The target is a response regulator receiver protein from the Rhizobium/Agrobacterium group.

Target sequence: MEKNNQNLFSGMRVLIVEDEYFLADETRRRLQDLGATVVGPAAKVSRALDLIAREHIDAAIIDVYLGDELAFAVADELEERGISFVFATGYDPSSMPGKYKRFALCVKPIELERVAVALSLCRPD

Starting antibody Fv: VH: EVQLVESGGGLVQPGGSLRLSCAASGFTLSKYYMNWVRQAPGKGLEWVGQIINKINLSTTHYAESVKGRFTISRDDSKNSLYLQMNSLKTEDTAVYYCAREDGRPDGRIYWGQGTTVTVSS VL: DIVMTQTPLSLSVTPGQPASISCKSSQSRFKDNFKKLLNWVLQKPGQSPQRLIYEASNRDSGVPDRFSGSGSGTDFTLKISRVEAEDVGVYYCMQDLSLLTFGQGTKLEIK

Folding the sequences together gives this model.
């Protein structure tokens, strides 16, 4: 069906924050195939914050859990700057941090069409 | 003026069933994580289960002690939360609270007044 | 499962004296961020629970400044600088990282 639009992210600069190398690389390739420019990926909170400070970012996909860190500071910075984002997790949806439970969450493996809907880039079916 | 009002408590025999309701006003219930929390007589607060917000597909989670016996549901048209309790045991005797998690940065938890469930023969 | 351990489980305090309640989390992962999830809740006799402190150290609206929270990592403390009669009840530490998890409660009484 047409929901696999090859231009879903065309012209967008998308930050990936993910500490698992193979998952980050696969997400990067899939976003690039859909027209995005990928910022990062960043495996740590400090690197993500550095990229947010230095780069133009239109949207972000951020893992709730980054090894031994939580992505709170990344989410706070994105929200402060008005940058739309979606949380991703390999855990069930109840694993959202308390004050971030208002944000959209995508369970891994990430379905980029669902991410695009959550970021308001296309009409939901 | 966020309000949560629980109802449906009562006396029930072991093995019986009971359905609790939580009527919400002042907010759209489906935008929040909603919890059931109970307190047995003379005991502390114990989390029972939750239903998450609609944007994250309204999935449910339960404490191990109630899994398979309790079911949480939400009726968006009535702005109401439910706890269906089956196969009740005496250790389920408690005051049951519904609680709203606020997902905002300075968030708070809003509690109802509670409804009492007594399971005894 | 995360376990929240409170000490002491009971306090008897002369009015005007300080009180201190400790809470330890079994979750050693994410120590630097755990305080953003840590709350203190008071249940006064015959009432539903109410929040006192959020994010380990921030007082909720209307909470007197004699209440203070502190801590980091897995170790957190609630202090009452001068206990008053209306402070009686059961104090819980609570976290909401995954699920709402409560400590055992600390019963505060006036002596």
């Amino acid at each position: 069906m047409e929901k696999n639009n090859q231009n879903l992210f065309s012209g967008m600069r998308v930050l990936i924050v993910e500490d698992e190398y193979f998952l980050a690389d696969e997400t990067r390739r899939r976003l690039q195939d859909l027209g995005a420019t990928v910022v990062g990926p960043a495996a740590k909170v400090s690197r993500a914050l550095d990229l947010i400070a230095r780069e133009h970012i239109d949207a972000a996909i951020i893992d709730v859990y980054l090894g031994d860190e939580l992505a709170f500071a990344v989410a706070d910075e994105l929200e402060e700057r008005g940058i739309s984002f979606v949380f991703a997790t390999g855990y069930d949806p109840s694993s959202m941090p308390g004050k971030y439970k208002r944000f959209a969450l995508c369970v891994k493996p990430i379905e980029l069409e669902r991410v695009a809907v959550a970021l308001s880039l296309c009409r939901p079916d | 003026e966020v309000q949560l009002v629980e109802s449906g408590g009562g006396l029930v025999q072991p093995g019986g069933s009971l359905r609790l309701s939580c009527a919400a006003s002042g907010f759209t219930l489906s935008k929040y994580y909603m919890n059931w929390v109970r307190q047995a007589p003379g005991k502390g607060l114990e989390w029972v289960g939750q239903i998450i917000n609609k944007i994250n597909l309204s999935t449910t989670h339960y404490a191990e002690s109630v899994k398979g016996r309790f079911t949480i549901s939400r009726d968006d048209s009535k702005n109401s939360l439910y706890l269906q309790m089956n196969s009740l045991k005496t250790e389920d005797t408690a005051v049951y609270y519904c609680a709203r998690e606020d997902g905002r940065p300075d968030g708070r938890i809003y509690w109802g007044q509670g409804t009492t469930v007594t399971v005894s023969s | 499962d995360i376990v929240m351990t409170q000490t002491p489980l009971s306090l008897s305090v002369t009015p005007g004296q300080p009180a201190s309640i400790s809470c330890k989390s079994s979750q050693s992962r994410f120590k630097d961020n755990f305080k953003k999830l840590l709350n203190w809740v008071l249940q006064k006799p015959g009432q539903s629970p109410q929040r006192l402190i959020y994010e380990a150290s921030n007082r909720d609206s209307g909470v007197p400044d004699r209440f203070s929270g502190s801590g980091s990592g897995t170790d957190f403390t609630l202090k009452i600088s001068r206990v008053e009669a209306e402070d009686v009840g059961v104090y819980y530490c609570m976290q909401d990282l995954s699920l709402l998890t409560f400590g055992q409660g600390t019963k505060l009484e006036i002596k």

All structures and outcomes here are computed predictions of the binding interface, not measurements.

The first mutant carries LC N33I in CDR-L1 (LC and HC are the antibody's light and heavy chains, each numbered sequentially), and the substitution is predicted to be harmless. The original asparagine rests against target Leu70 and Phe72, and isoleucine meets the same pair. A greasier side chain looks like a natural match for them, but it finds no new partner, and nearby LC Phe30 loses touch with target Glu69. The starting design remains the current lead.

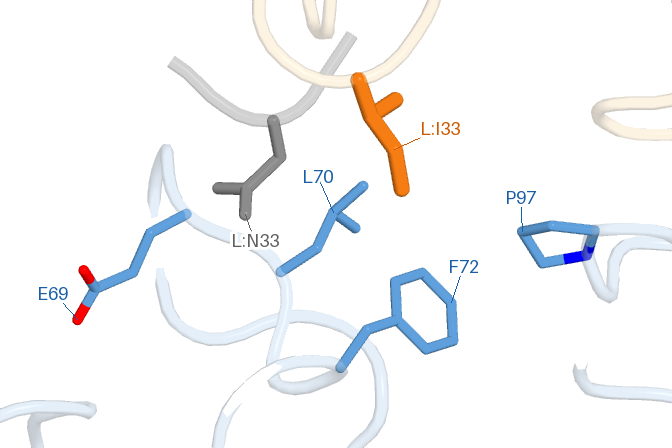
LC N33I, with the old side chain in gray, the new one in orange, and target Glu69, Leu70, Phe72 and Pro97 in blue. These views use one predicted model apiece and draw its polar contacts as dashes; some don't hold up in repeat predictions, and the text doesn't count them.

With HC R104D in CDR-H3, the modelled interface is about as good as before. The arginine only grazes target Lys99 and Arg102, and the aspartate grazes Lys99 alone, while LC Leu37 slips off target Pro97. An acid might be expected to suit these basic neighbours, but no salt bridge forms, which may be why reversing the charge achieves so little. Arginine stays.

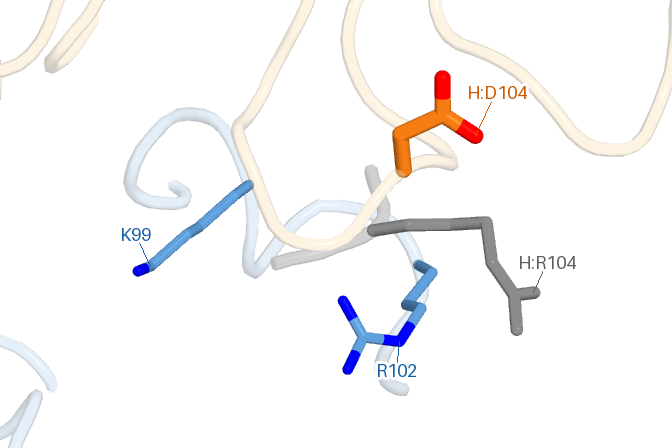
HC R104D beside target Lys99 and Arg102.

LC S98G, in CDR-L3, gives neither a better nor a poorer predicted binder. The serine makes only glancing contact with target Ser94, Ser95 and Lys101. Glycine hydrogen bonds to Lys101 through its backbone, and elsewhere HC Ile55 picks up target Leu121. These added contacts bring no clear benefit, and the substitution is not carried forward.

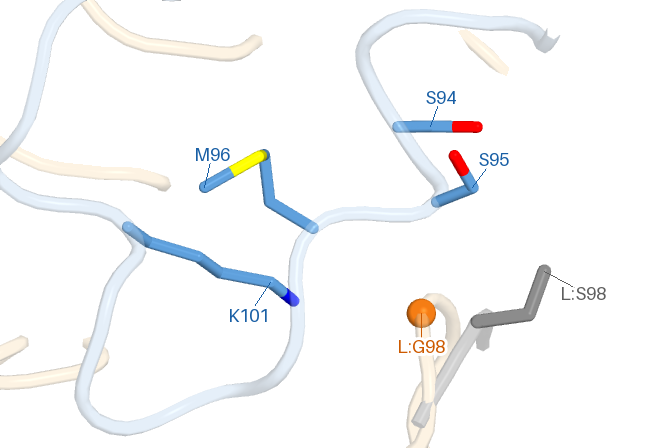
LC S98G with target Ser94, Ser95, Met96 and Lys101.

The next mutant pairs HC E101Y with HC D102N in CDR-H3, and it is a far poorer predicted binder. In the current lead, HC Glu101 lies against target Lys101 and forms a salt bridge with it, whereas HC Asp102 just brushes target Gly98 and Lys99. The mutant cannot be placed reliably on the target, so there are no new contacts to read. Removing two negative charges beside a basic loop is a plausible cause, though this pair alone cannot apportion the blame. Both substitutions are dropped.

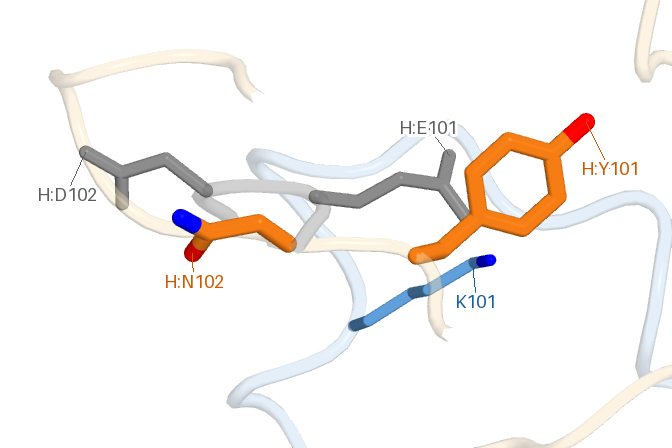
The HC E101Y and HC D102N mutant, shown with target Lys101.

LC F30Y in CDR-L1 is predicted to be harmless, but no real help. Both rings sit against target Tyr65, Asp68, Glu69 and Leu70, and tyrosine adds a hydrogen bond to the backbone of target Gly67. LC Arg29 also gains a salt bridge with target Asp68, while LC Leu37 loses target Pro97. The gains and the loss may roughly cancel, and the current lead keeps phenylalanine.

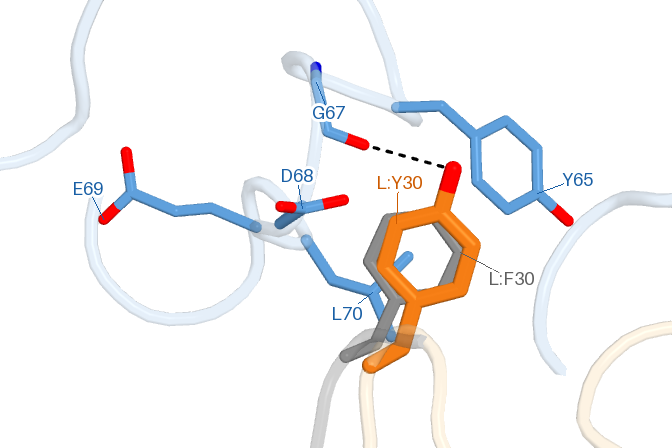
LC F30Y among target Tyr65, Gly67, Asp68, Glu69 and Leu70.

When CDR-H2 takes HC N56I, the modelled interface deteriorates sharply. The asparagine hydrogen bonds to the backbone of target Phe103 and Leu105, where a loop runs into a strand, and nestles against Ala104 and Leu105. Isoleucine yields no trustworthy binding arrangement. It is similar in size but branched and without a polar group, so it probably leaves that stretch of backbone without a partner. Asparagine is retained.

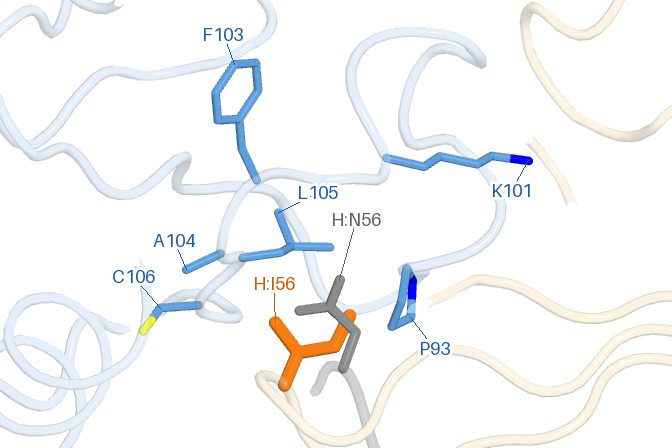
HC N56I with target Pro93, Lys101, Phe103, Ala104, Leu105 and Cys106.

HC E101Q, made on its own, is predicted to be very harmful. Glutamine keeps nearly the shape of glutamate but cannot form its salt bridge with target Lys101, and the complex is no longer modelled with confidence. This points to the charge as the important feature. It also suggests that losing HC Glu101 was enough to account for the earlier double mutant, whatever HC D102N contributed. The glutamate stays.

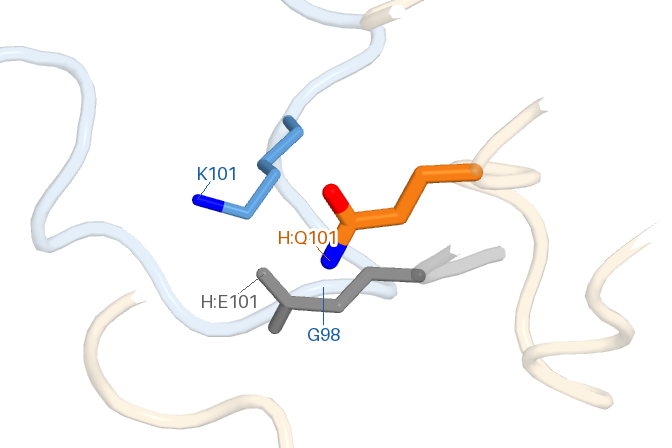
HC E101Q near target Gly98 and Lys101.

Back in CDR-H2, HC N53Y makes a much poorer predicted binder. The asparagine hydrogen bonds to the backbone of target Lys101, and with tyrosine no dependable placement emerges. A long aromatic side chain is unlikely to put its hydroxyl where the short amide sat, and it may also crowd the target loop. The current lead is unchanged.

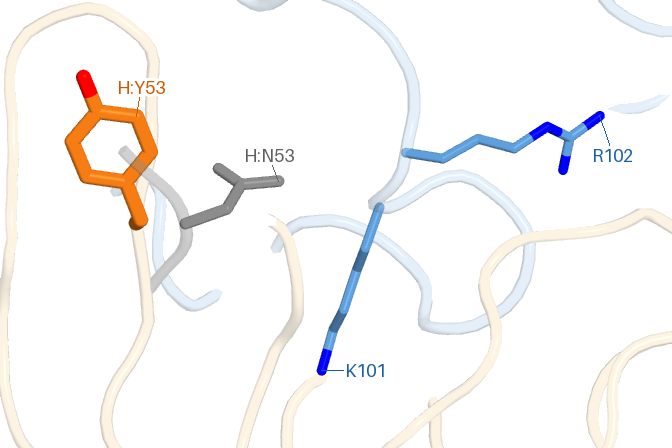
HC N53Y next to target Lys101 and Arg102.

With HC G107N in CDR-H3, the modelled interface improves. Glycine has no consistent contact with the target, whereas asparagine reaches target Gly98. Elsewhere, the backbone of LC Ser98 gains a hydrogen bond to target Lys101, although HC Tyr33 loses its bond to the backbone of target Pro93 and LC Leu37 leaves target Pro97. The new side chain may fill space left open beside the target's glycine. This mutant becomes the current lead.

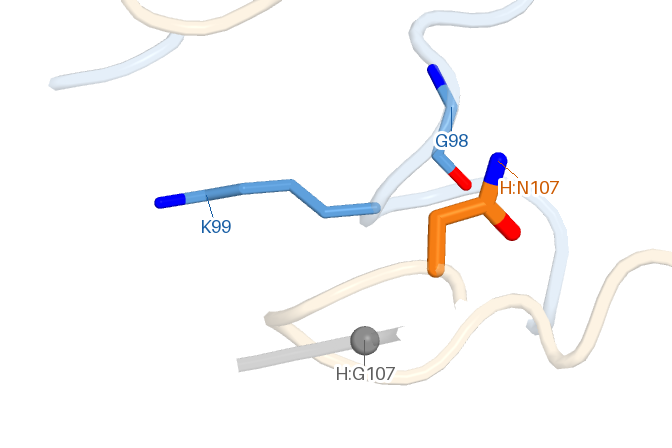
HC G107N alongside target Gly98 and Lys99.

LC S98G now returns on top of HC G107N and is predicted to be helpful. Glycine preserves the backbone hydrogen bond that serine makes to target Lys101 in this background, and adds a backbone-to-backbone bond with target Met96. HC Gly103 gains a similar bond with target Arg102, and LC Leu37 recovers target Pro97. Glycine's small size and flexibility may let the main chains fit more closely. Since the same substitution was neutral earlier, its value appears to depend on HC Asn107. Both are carried forward.

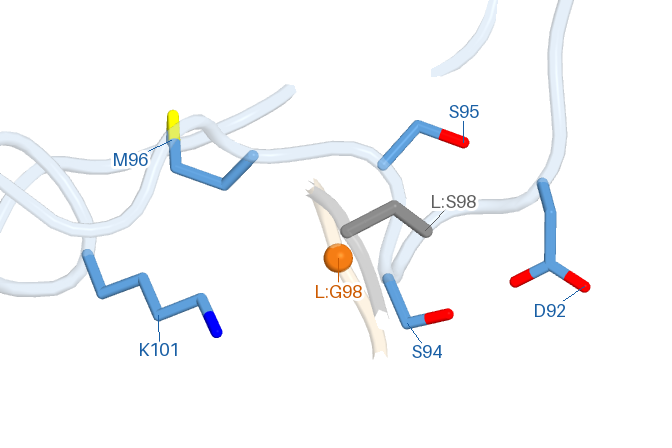
LC S98G with target Asp92, Ser94, Ser95, Met96 and Lys101.

Combining HC G103D and HC R104W in CDR-H3 is predicted to be severely harmful. HC Gly103 holds target Arg102 through backbone hydrogen bonds, while HC Arg104 only skims target Gly98, Lys99 and Arg102. The mutant has no credible bound structure. Position 104 tolerated aspartate, so losing the glycine is a tempting explanation, but a bulky tryptophan could be disruptive too. Neither substitution is kept.

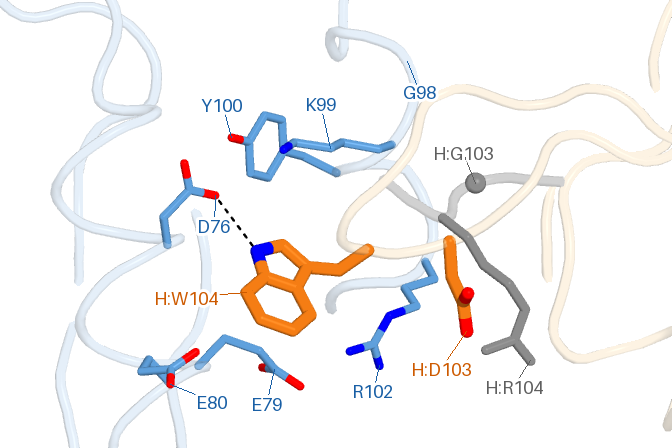
HC G103D and HC R104W with target Asp76, Glu79, Glu80, Gly98, Lys99, Tyr100 and Arg102.

Another mutant joins HC I55V in CDR-H2 to HC N107T in CDR-H3, and the modelled interface deteriorates badly. In the current lead, the isoleucine leans on target Ala104 and the asparagine on target Gly98. The mutant's position is too uncertain to assign contacts. Valine shortens one side chain and threonine branches close to the backbone, but the old contacts do not explain so large an effect or show which substitution matters. Both are set aside.

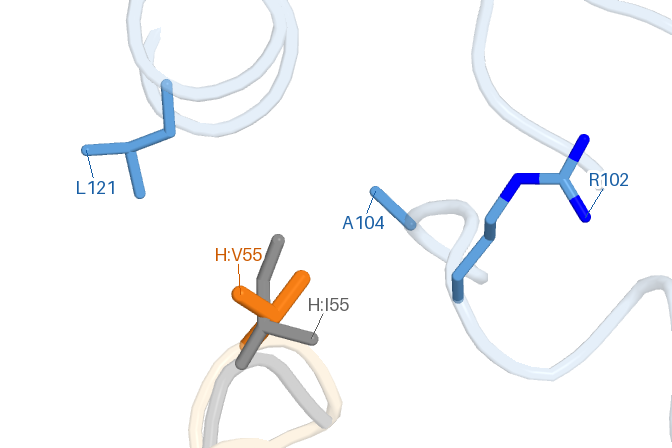
HC I55V with target Arg102, Ala104 and Leu121.

HC I52Q in CDR-H2 produces a better predicted binder. Isoleucine is in marginal contact with target Pro93, and glutamine is similarly loose against Pro93 and Ser94. Farther away, LC Arg29 settles against target Tyr91 and LC Phe30 loses target Glu69. A polar side chain may be more comfortable in this loosely packed spot, though the contacts offer no clear explanation. The substitution joins the current lead.

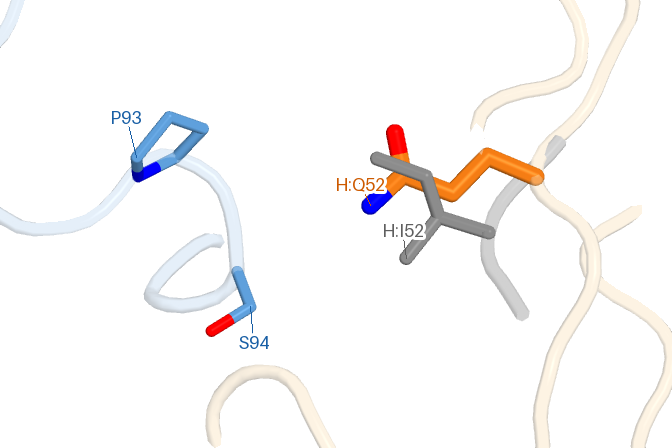
HC I52Q beside target Pro93 and Ser94.

LC L37Y in CDR-L1 and LC L97W in CDR-L3 are made together, and the modelled interface improves. At position 37, tyrosine keeps leucine's contact with target Pro97 and extends to Lys99. At position 97, tryptophan covers target Ser95 and Pro97 as leucine did, and adds a hydrogen bond to the Ser95 backbone, something leucine's side chain cannot do. LC Arg29 gives up target Tyr91, and LC Lys36 gives up target Phe72. Aromatic rings often fit well against proline, which may explain the gain, but neither substitution can be credited separately. Both are kept.

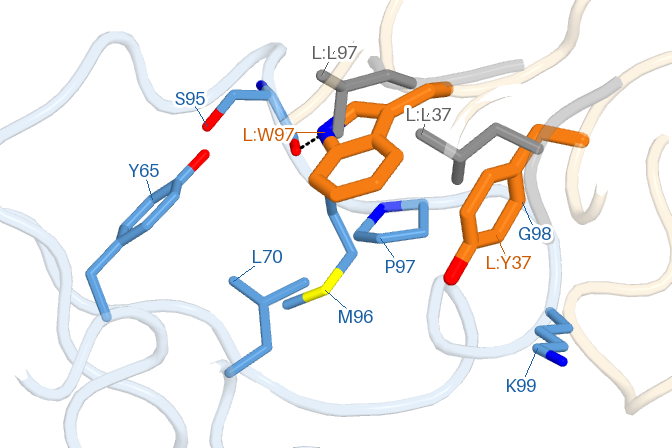
LC L37Y and LC L97W with target Tyr65, Leu70, Ser95, Met96, Pro97, Gly98 and Lys99.

The best design overall carries HC I52Q, HC G107N, LC L37Y, LC L97W and LC S98G, and it is a far better predicted binder than the start.

Its sequence: VH: EVQLVESGGGLVQPGGSLRLSCAASGFTLSKYYMNWVRQAPGKGLEWVGQIQNKINLSTTHYAESVKGRFTISRDDSKNSLYLQMNSLKTEDTAVYYCAREDGRPDNRIYWGQGTTVTVSS VL: DIVMTQTPLSLSVTPGQPASISCKSSQSRFKDNFKKYLNWVLQKPGQSPQRLIYEASNRDSGVPDRFSGSGSGTDFTLKISRVEAEDVGVYYCMQDWGLLTFGQGTKLEIK

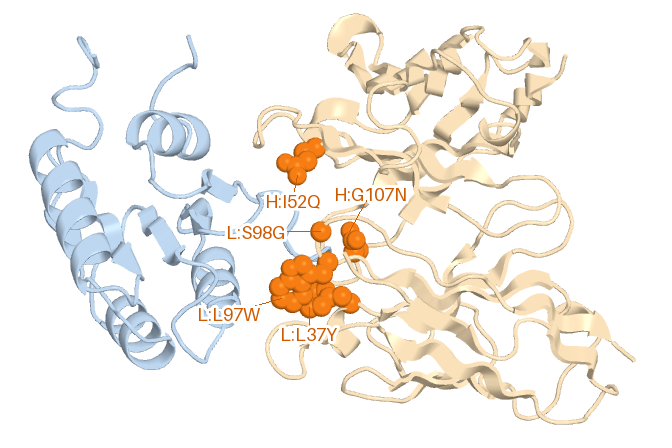
The whole final complex, with the target in pale blue, the binder in pale orange and the side chains that differ from the start as orange spheres.

For this target, the predictions favor a binder that follows the stretch from Ser94 to Leu105 closely and hydrogen bonds to its backbone. The interface appears to rest on an acid at HC 101, paired with target Lys101, and on short amides at HC 53 and HC 56. Glycines at HC 103 and LC 98 supply main-chain bonds, with the latter helping only once HC Asn107 is present to meet target Gly98. The predictions also favor glutamine at HC 52 and the aromatic pair of LC Tyr37 and LC Trp97 around target Pro97.

They argue against neutralizing HC Glu101 or replacing HC Asn53 or HC Asn56 with bulky or nonpolar residues, and against the pairs HC G103D with R104W and HC I55V with N107T. Extra hydrophobicity at LC 33, a hydroxyl at LC 30 and a charge reversal at HC 104 are each expected to make little difference.